User: How can a small helical protein grip a site where long, positively charged side chains surround aromatic rings and a proline? The target is a Brachyspira uracil-DNA glycosylase, an enzyme that removes uracil from DNA.

Target sequence: MEIQNAEIKNEELKKLYQTITKCMKCEALCNSRKNVVFGRGDEKPDIVFVGEAPGADEDRLGFPFVGRAGKLLDKWIEKLNISNYYIMNALKCRPPENRDPLLEEKDNCRAFFTKQLEILNPKIICALGRHGFSNLVDFDLKTPFGKVRNNIHYYNNIPVIATYHPAYILRNQKEEIKVIEDLEFMIRELEKLK

Starting minibinder: NDFELTEEEYQEFFKNFEENMEDFLKFLSKLQKKTGSKRIKEVIEFYEKFKDKPNDVMEFMFSRFSEEELQKFVREYLKEKQ

Here is the predicted structure of the unmutated complex.
């Protein structure tokens, strides 16, 4: 199913999306997914937000970050007057029944993720959570995530700012101020690049 | 199959996570022994190293488990505690 095809204006992005929707490399994911979840937002963004993988709502609706966590992200974007952004995950298909993605599935989808970022070519990337971050920067997933915040990291010479995933904040609201601080830091860094 | 755990009870558990953490991780350790779950083992190992940082333990758990999985674990834990 090609839910996003008519909405994509950039020809390279449209071709990539069409390639992903026809991809049969991951038999289990192809059999279980309802939709390929490609991305949403501006196609020449200043900022790309990167998460890990689609959840149930995203799989059903065909867009990233459209569930409860996604609505919280939208509220932060609105509150801080962030414009000219794109939202995507590293994985484009929801793994069946809460299982971890297989190494082969991660590897198969990696090329799509990197090509999508190459086409979008943002000025800055915002990594949402440890898994979103680990797809951009070499990071030991078994260490506290707090240490990677408040620093500039790099993906192919593009600055990366890390913050907590919205799903974590839904259950630990006292930490929301840290996300706001991280996003404000990102905005200041973005202004230096213009 | 309907579960007794309400959204309010689930939210309250994590609001008080620091107070519940040690007992909850003991429950998860028993579950790990029964299931052999690699992800549960990783959470227990993270807790053992960083138990003085409950927010980091919570963030790590949310990175390893889906919301549905966490609701199931919390429900079973709270049933045992009764």
């Amino acid at each position: 199913m090609e839910i996003q095809n008519a909405e994509i204006k950039n020809e390279e992005l449209k071709k990539l999306y069409q390639t992903i929707t026809k991809c049969m490399k991951c038999e289990a994911l192809c059999n279980s997914r309802k939709n390929v979840v490609f991305g949403r937002g501006d196609e020449k963004p200043d900022i790309v937000f990167v998460g890990e993988a689609p959840g149930a709502d995203e799989d059903r609706l065909g867009f990233p970050f459209v569930g409860r966590a996604g609505k919280l992200l939208d509220k932060w974007i609105e509150k801080l007057n962030i414009s000219n952004y794109y939202i995507m995950n590293a994985l484009k298909c929801r793994p069946p029944e809460n299982r971890d993605p297989l190494l082969e599935e991660k590897d198969n989808c990696r090329a799509f993720f990197t090509k999508q970022l190459e086409i979008l070519n943002p000025k800055i990337i915002c990594a949402l959570g440890r898994h979103g971050f680990s797809n951009l920067v070499d990071f030991d997933l078994k260490t506290p995530f707090g240490k990677v915040r408040n620093n500039i990291h790099y993906y192919n010479n593009i600055p990366v700012i890390a913050t907590y995933h919205p799903a974590y904040i839904l259950r630990n609201q006292k930490e929301e101020i840290k996300v706001i601080e991280d996003l404000e830091f990102m905005i200041r860094e973005l202004e230096k690049l213009k | 199959n309907d579960f007794e755990l309400t959204e309010e009870e689930y939210q309250e558990f994590f609001k008080n996570f620091e107070e519940n953490m040690e007992d909850f991780l003991k429950f998860l350790s028993k579950l790990q022994k029964k299931t052999g779950s690699k992800r549960i083992k990783e959470v227990i190992e993270f807790y053992e190293k960083f138990k003085d940082k409950p927010n980091d333990v919570m963030e790590f758990m949310f990175s390893r488990f889906s919301e549905e999985e966490l609701q199931k674990f919390v429900r079973e834990y709270l049933k045992e505690k009764q």

Model: It must complement the charges while covering the nonpolar surface between them. All structures and outcomes here are a model's predictions, plausible but untested by experiment.

User: Take F46→L + E59→I. Binder F46, in helix 2, rests on target K142, T143 and P144. Binder E59, in helix 3, forms a salt bridge with target R130 and lies against F145, Y164 and Y168.

Model: Predicted binding is greatly reduced, with no reliable placement of the binder. Losing a broad ring and a charge pair could each contribute.

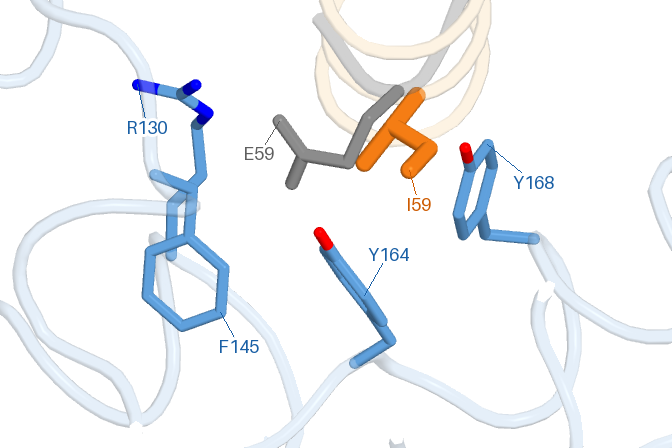
E59→I overlaid on the earlier pose near R130, F145, Y164 and Y168, with the old side chain gray, the new one orange and target residues blue. Dashes in these pictures mark polar contacts in a single prediction; the description keeps to bonds found in a majority of the models.

User: What about N55→E + F60→Y + F62→H + R64→L, all in helix 3? N55 hydrogen-bonds to target Y168 and N172, F60 leans on R130, F62 on R171, and R64 pairs with D100.

Model: This mutant has reduced predicted binding. Y60 adds target K142 and H62 shifts to Y168, but E55 and L64 only graze the target. The lost polar bonds probably outweigh the new packing.

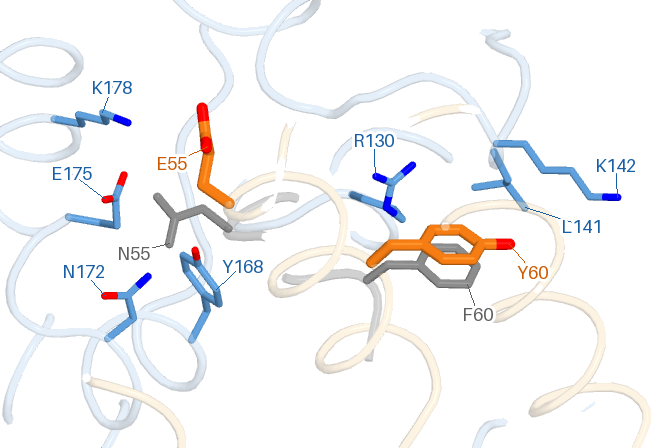
N55→E and F60→Y with target R130, K142, Y168, N172 and E175.

User: And E7→K + F46→L + E59→M + S66→L? E7, in helix 1, pairs with target R68 and R171, and loop residue S66 brushes N98. F46 and E59 hold their original contacts.

Model: Predicted binding is sharply reduced, and the pose becomes uncertain. Removing two acids that face arginines is a plausible cause.

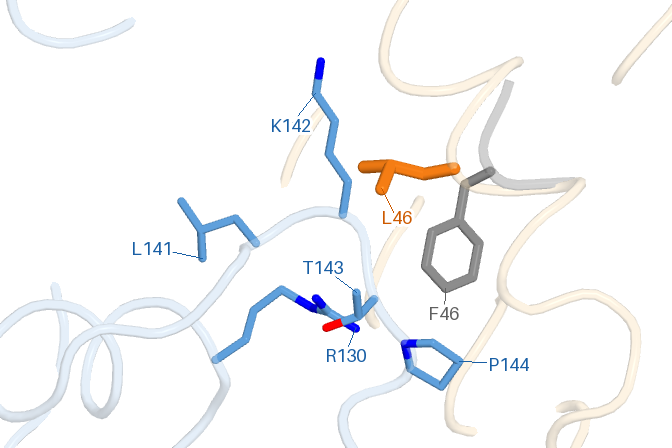
F46→L overlaid on the earlier pose beside target K142, T143 and P144.

User: Does F46→L + E59→D differ? It replaces the ring on target P144 but keeps an acid opposite R130.

Model: Again predicted binding is greatly reduced, without a dependable pose. Aspartate may be too short, although F46→L could also be responsible.

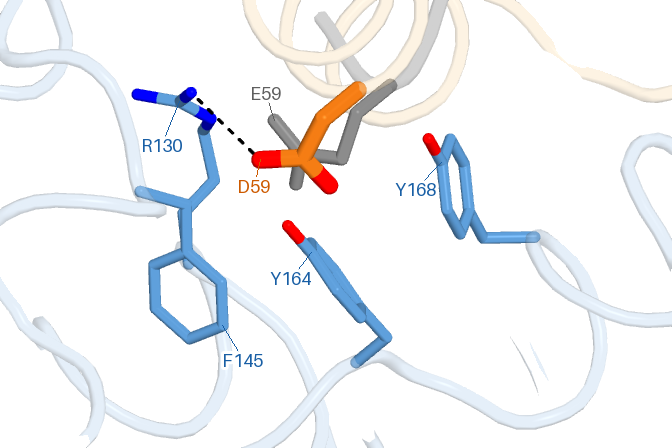
E59→D among target R130, F145, Y164 and Y168.

User: How about E7→K + F46→Y, changing the partner of target R68 and R171 and the ring over K142 through P144?

Model: Predicted binding is reduced. K7 sits near target R68, suggesting repulsion, and Y46 keeps only its K142 contact.

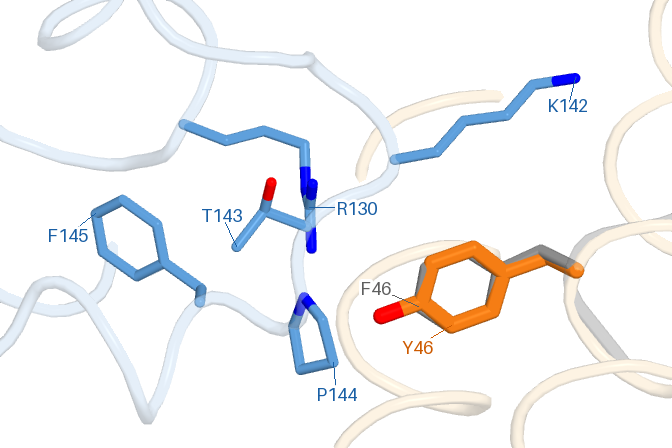
F46→Y beside target K142, T143 and P144.

User: What does E59→Q + S63→A do? Both touch target R130, and the backbone of S63, in helix 3, hydrogen-bonds to H131.

Model: The result is a large reduction in predicted binding and no trustworthy pose. Glutamine has glutamate's length without its charge, so the missing salt bridge is a likely factor.

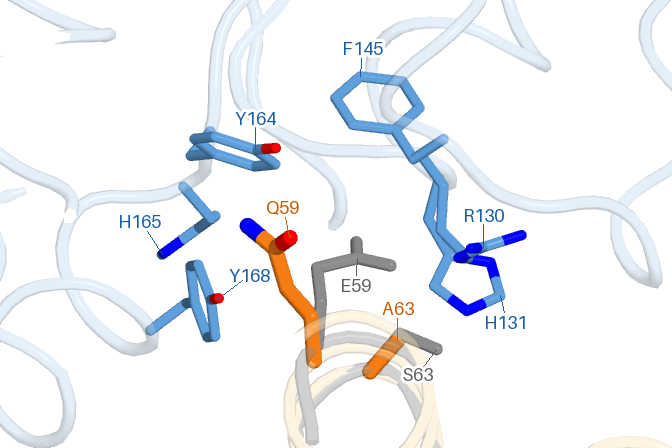
E59→Q and S63→A overlaid on the earlier pose near target R130, H131 and Y168.

User: Consider S63→D + L78→Y. S63 meets target R130 and H131, while L78, in helix 4, makes no lasting contact.

Model: Predicted binding is improved, making this the best design so far. D63 packs against both residues and hydrogen-bonds to H131, while Y78 stays off the interface. Binder E42 gains a salt bridge to target K142, though E7 loses its bridge to R171. An acid may suit this basic patch, but neither mutation is tested alone.

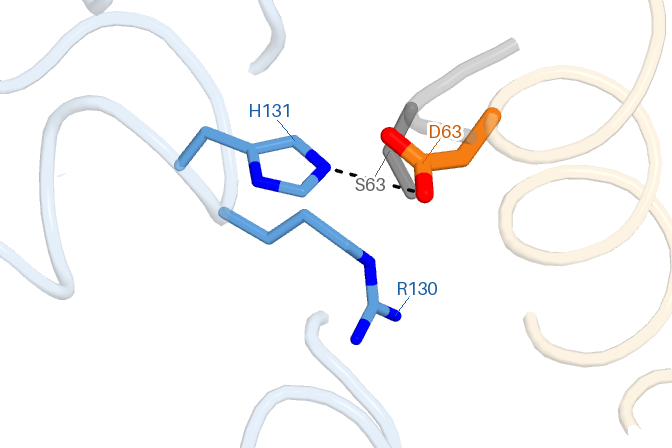
S63→D beside target R130 and H131.

User: On that design, what about K15→P + N55→D + F60→M + S66→A? F60 now rests on target K142. K15 grazes K174, N55 grazes Y168 and E175 among others, and S66 brushes R171.

Model: Predicted binding is strongly reduced. D55 pairs with target K178 but approaches the like-charged E175, and M60 and binder E42 lose their hold on K142. Proline may also distort helix 1.

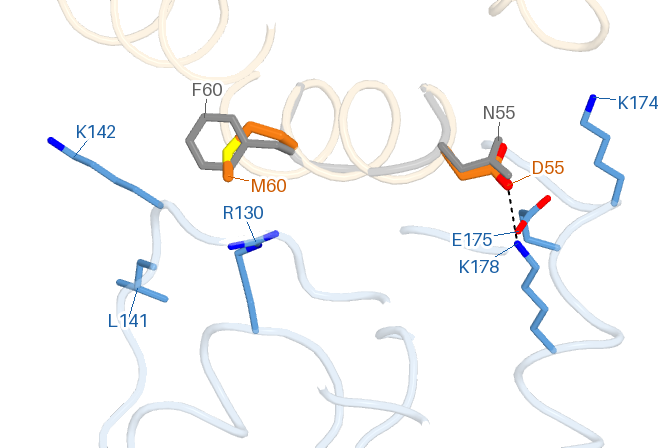
N55→D and F60→M with target R130, K142, E175 and K178.

User: And D2→N + Y10→F + F50→Y + F62→I? D2 has no stable contact and Y10 skims target R171. F50 covers T143 and P144, and F62 lies against Y168 and R171.

Model: Predicted binding is improved, and all four carry forward. F10 settles on target R171, Y50 keeps the old contacts, and I62 also reaches A167. Binder E7 regains salt bridges to R68 and R171, and Q11 bonds to R171's backbone, though K142 loses contacts. A closer fit around R171 may explain the gain.

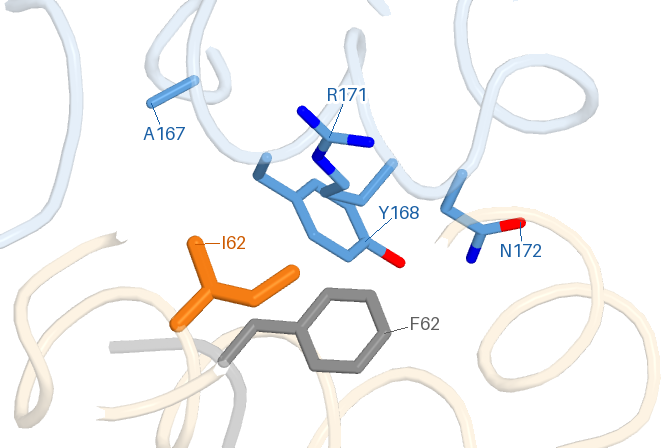
F62→I among target A167, Y168, R171 and N172.

User: What happens with E59→Y + E67→N? E59 pairs with target R130, and E67, in helix 4, with R68 and R171.

Model: Predicted binding is heavily reduced, leaving the pose unresolved. Neither replacement can form a salt bridge, which probably matters.

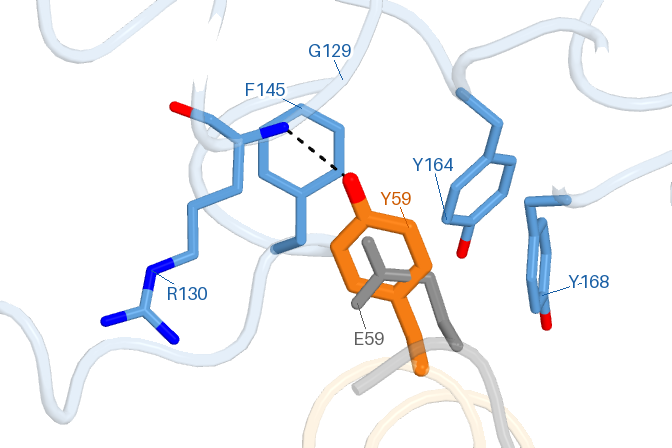
E59→Y near target R130, F145, Y164 and Y168.

User: Take Y50→W + D56→Y + M58→Y + E67→D. Y50 and D56 touch target P144, M58 lies on Y168 and N172, and E67 bridges to two arginines.

Model: No convincing pose emerges, and predicted binding is greatly reduced. Three larger side chains may crowd the interface, and the shorter acid may fall short.

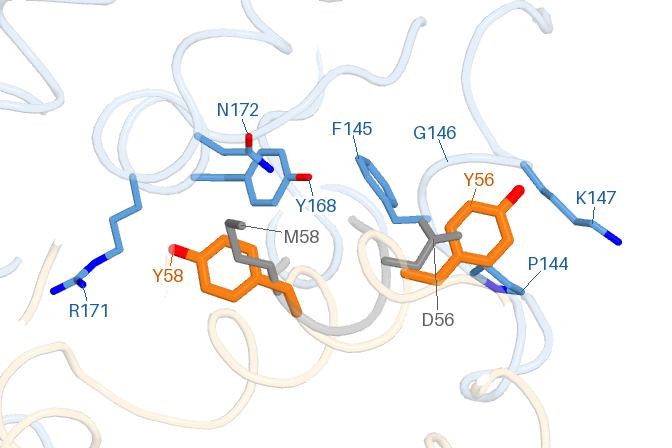
M58→Y and D56→Y near target P144, Y168 and N172.

User: How does Q11→F + D56→R fare? Q11 hydrogen-bonds to target R171, and D56 sits against P144.

Model: Predicted binding is much reduced, with placement uncertain. Phenylalanine cannot make those hydrogen bonds, and arginine brings bulk and positive charge toward an already basic surface.

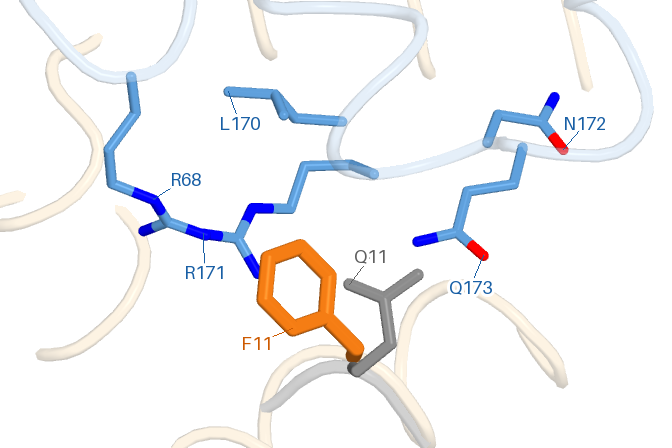
Q11→F overlaid on the earlier pose near target L170, R171 and N172.

User: What about Y50→F + E67→Q, at the ring on target T143 and P144 and the acid facing R68 and R171?

Model: Here predicted binding is reduced. F50 packs as tyrosine does, but Q67 trades two salt bridges for a hydrogen bond to target R171, pointing to lost charge as the likelier cause.

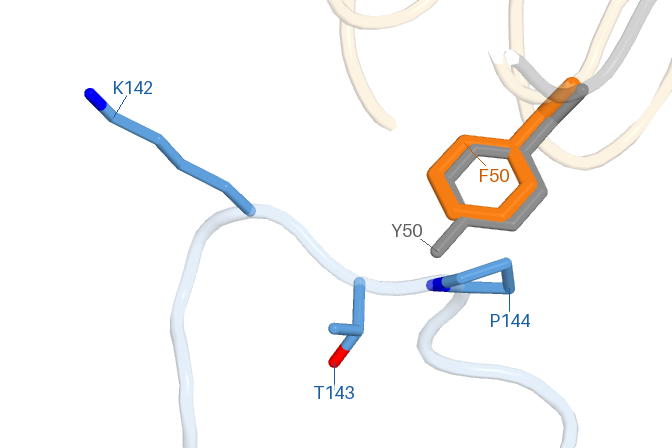
Y50→F beside target K142, T143 and P144.

User: And E42→N + Y50→F + E59→Q + F60→A? E42 touches target K142, Y50 covers T143 and P144, and E59 and F60 both engage R130.

Model: Predicted binding is severely reduced, and the binder finds no settled position. Target R130 would lose both an acid and a neighboring ring, a plausible explanation.

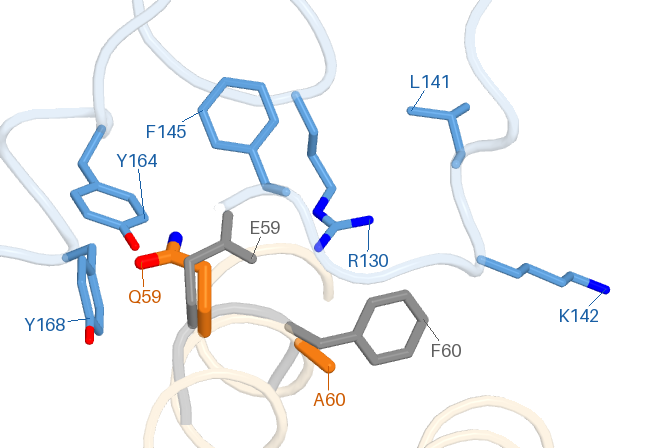
E59→Q and F60→A overlaid on the earlier pose near target R130, K142 and Y168.

User: Consider R39→K + D63→A. R39, in helix 2, lies against target R99, and D63 contacts R130 and H131.

Model: With improved predicted binding, this becomes the best design so far. K39 bonds to target N98's backbone and pairs with D100, plausibly outweighing binder E67's lost bridge to R68. A63 still touches R130 and bonds to H131 through its backbone, so this position apparently needs no acid.

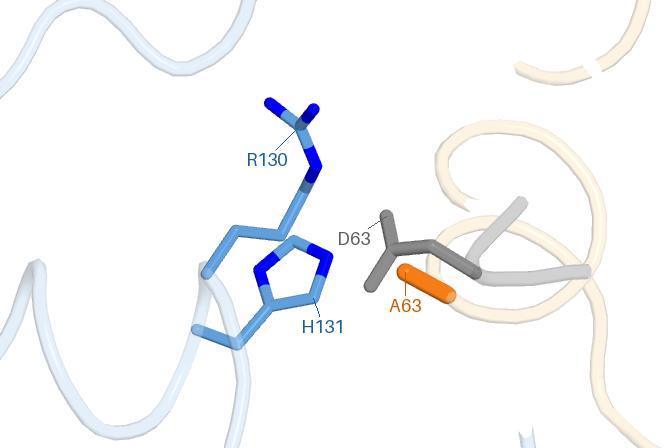
D63→A beside target R130 and H131.

User: What about K39→R + I62→W? K39 holds target N98 and D100, and I62 fits against A167, Y168 and R171.

Model: Predicted binding is greatly reduced. R39 makes no lasting contact, W62 misses target A167, and binder E7, F10 and Q11 each lose a contact despite gains elsewhere. The large ring may displace helix 1.

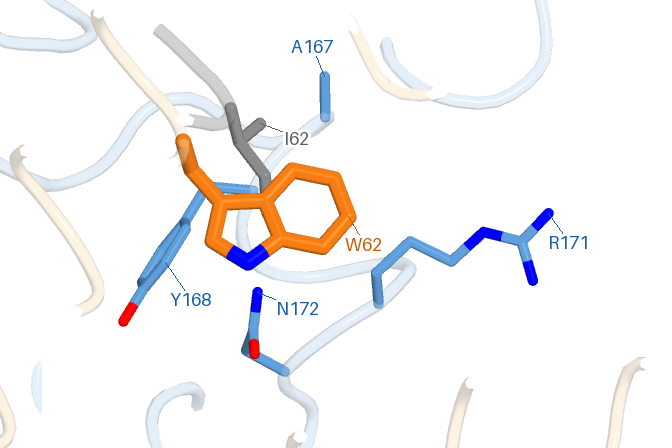
I62→W among target A167, Y168, R171 and N172.

User: Which design is best overall, and what does this target want?

Model: The best carries D2→N + Y10→F + R39→K + F50→Y + F62→I + S63→A + L78→Y. Its predicted binding is greatly improved over the start, with a confidently modelled interface.

Final sequence: NNFELTEEEFQEFFKNFEENMEDFLKFLSKLQKKTGSKKIKEVIEFYEKYKDKPNDVMEFMIARFSEEELQKFVREYYKEKQ

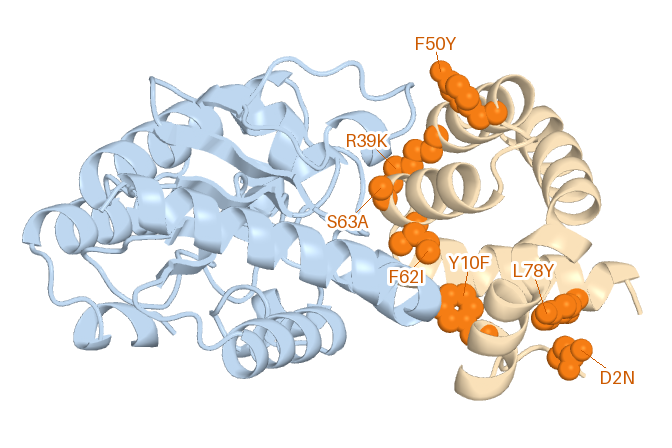
The final complex, with the target pale blue, the binder pale orange and side chains that differ from the start as orange spheres.

Mutations always come in groups, so individual preferences are inferred. The predictions favor glutamate at binder 59 for target R130, and at 7 and 67 for the R68 and R171 patch. Around target R171 they favor binder F10, F14, hydrogen-bonding Q11 and compact, nonpolar I62. Binder F46 and Y50 cover target T143 and P144, F60 rests on R130, and N55 and M58 meet Y168 and N172. Binder K39 and R64 complement target D100, and a small residue suffices at 63.

The predictions disfavor neutralizing, shortening or reversing those glutamates, placing an acid at binder 55 near target E175, and adding bulk at binder 56, 58 or 62.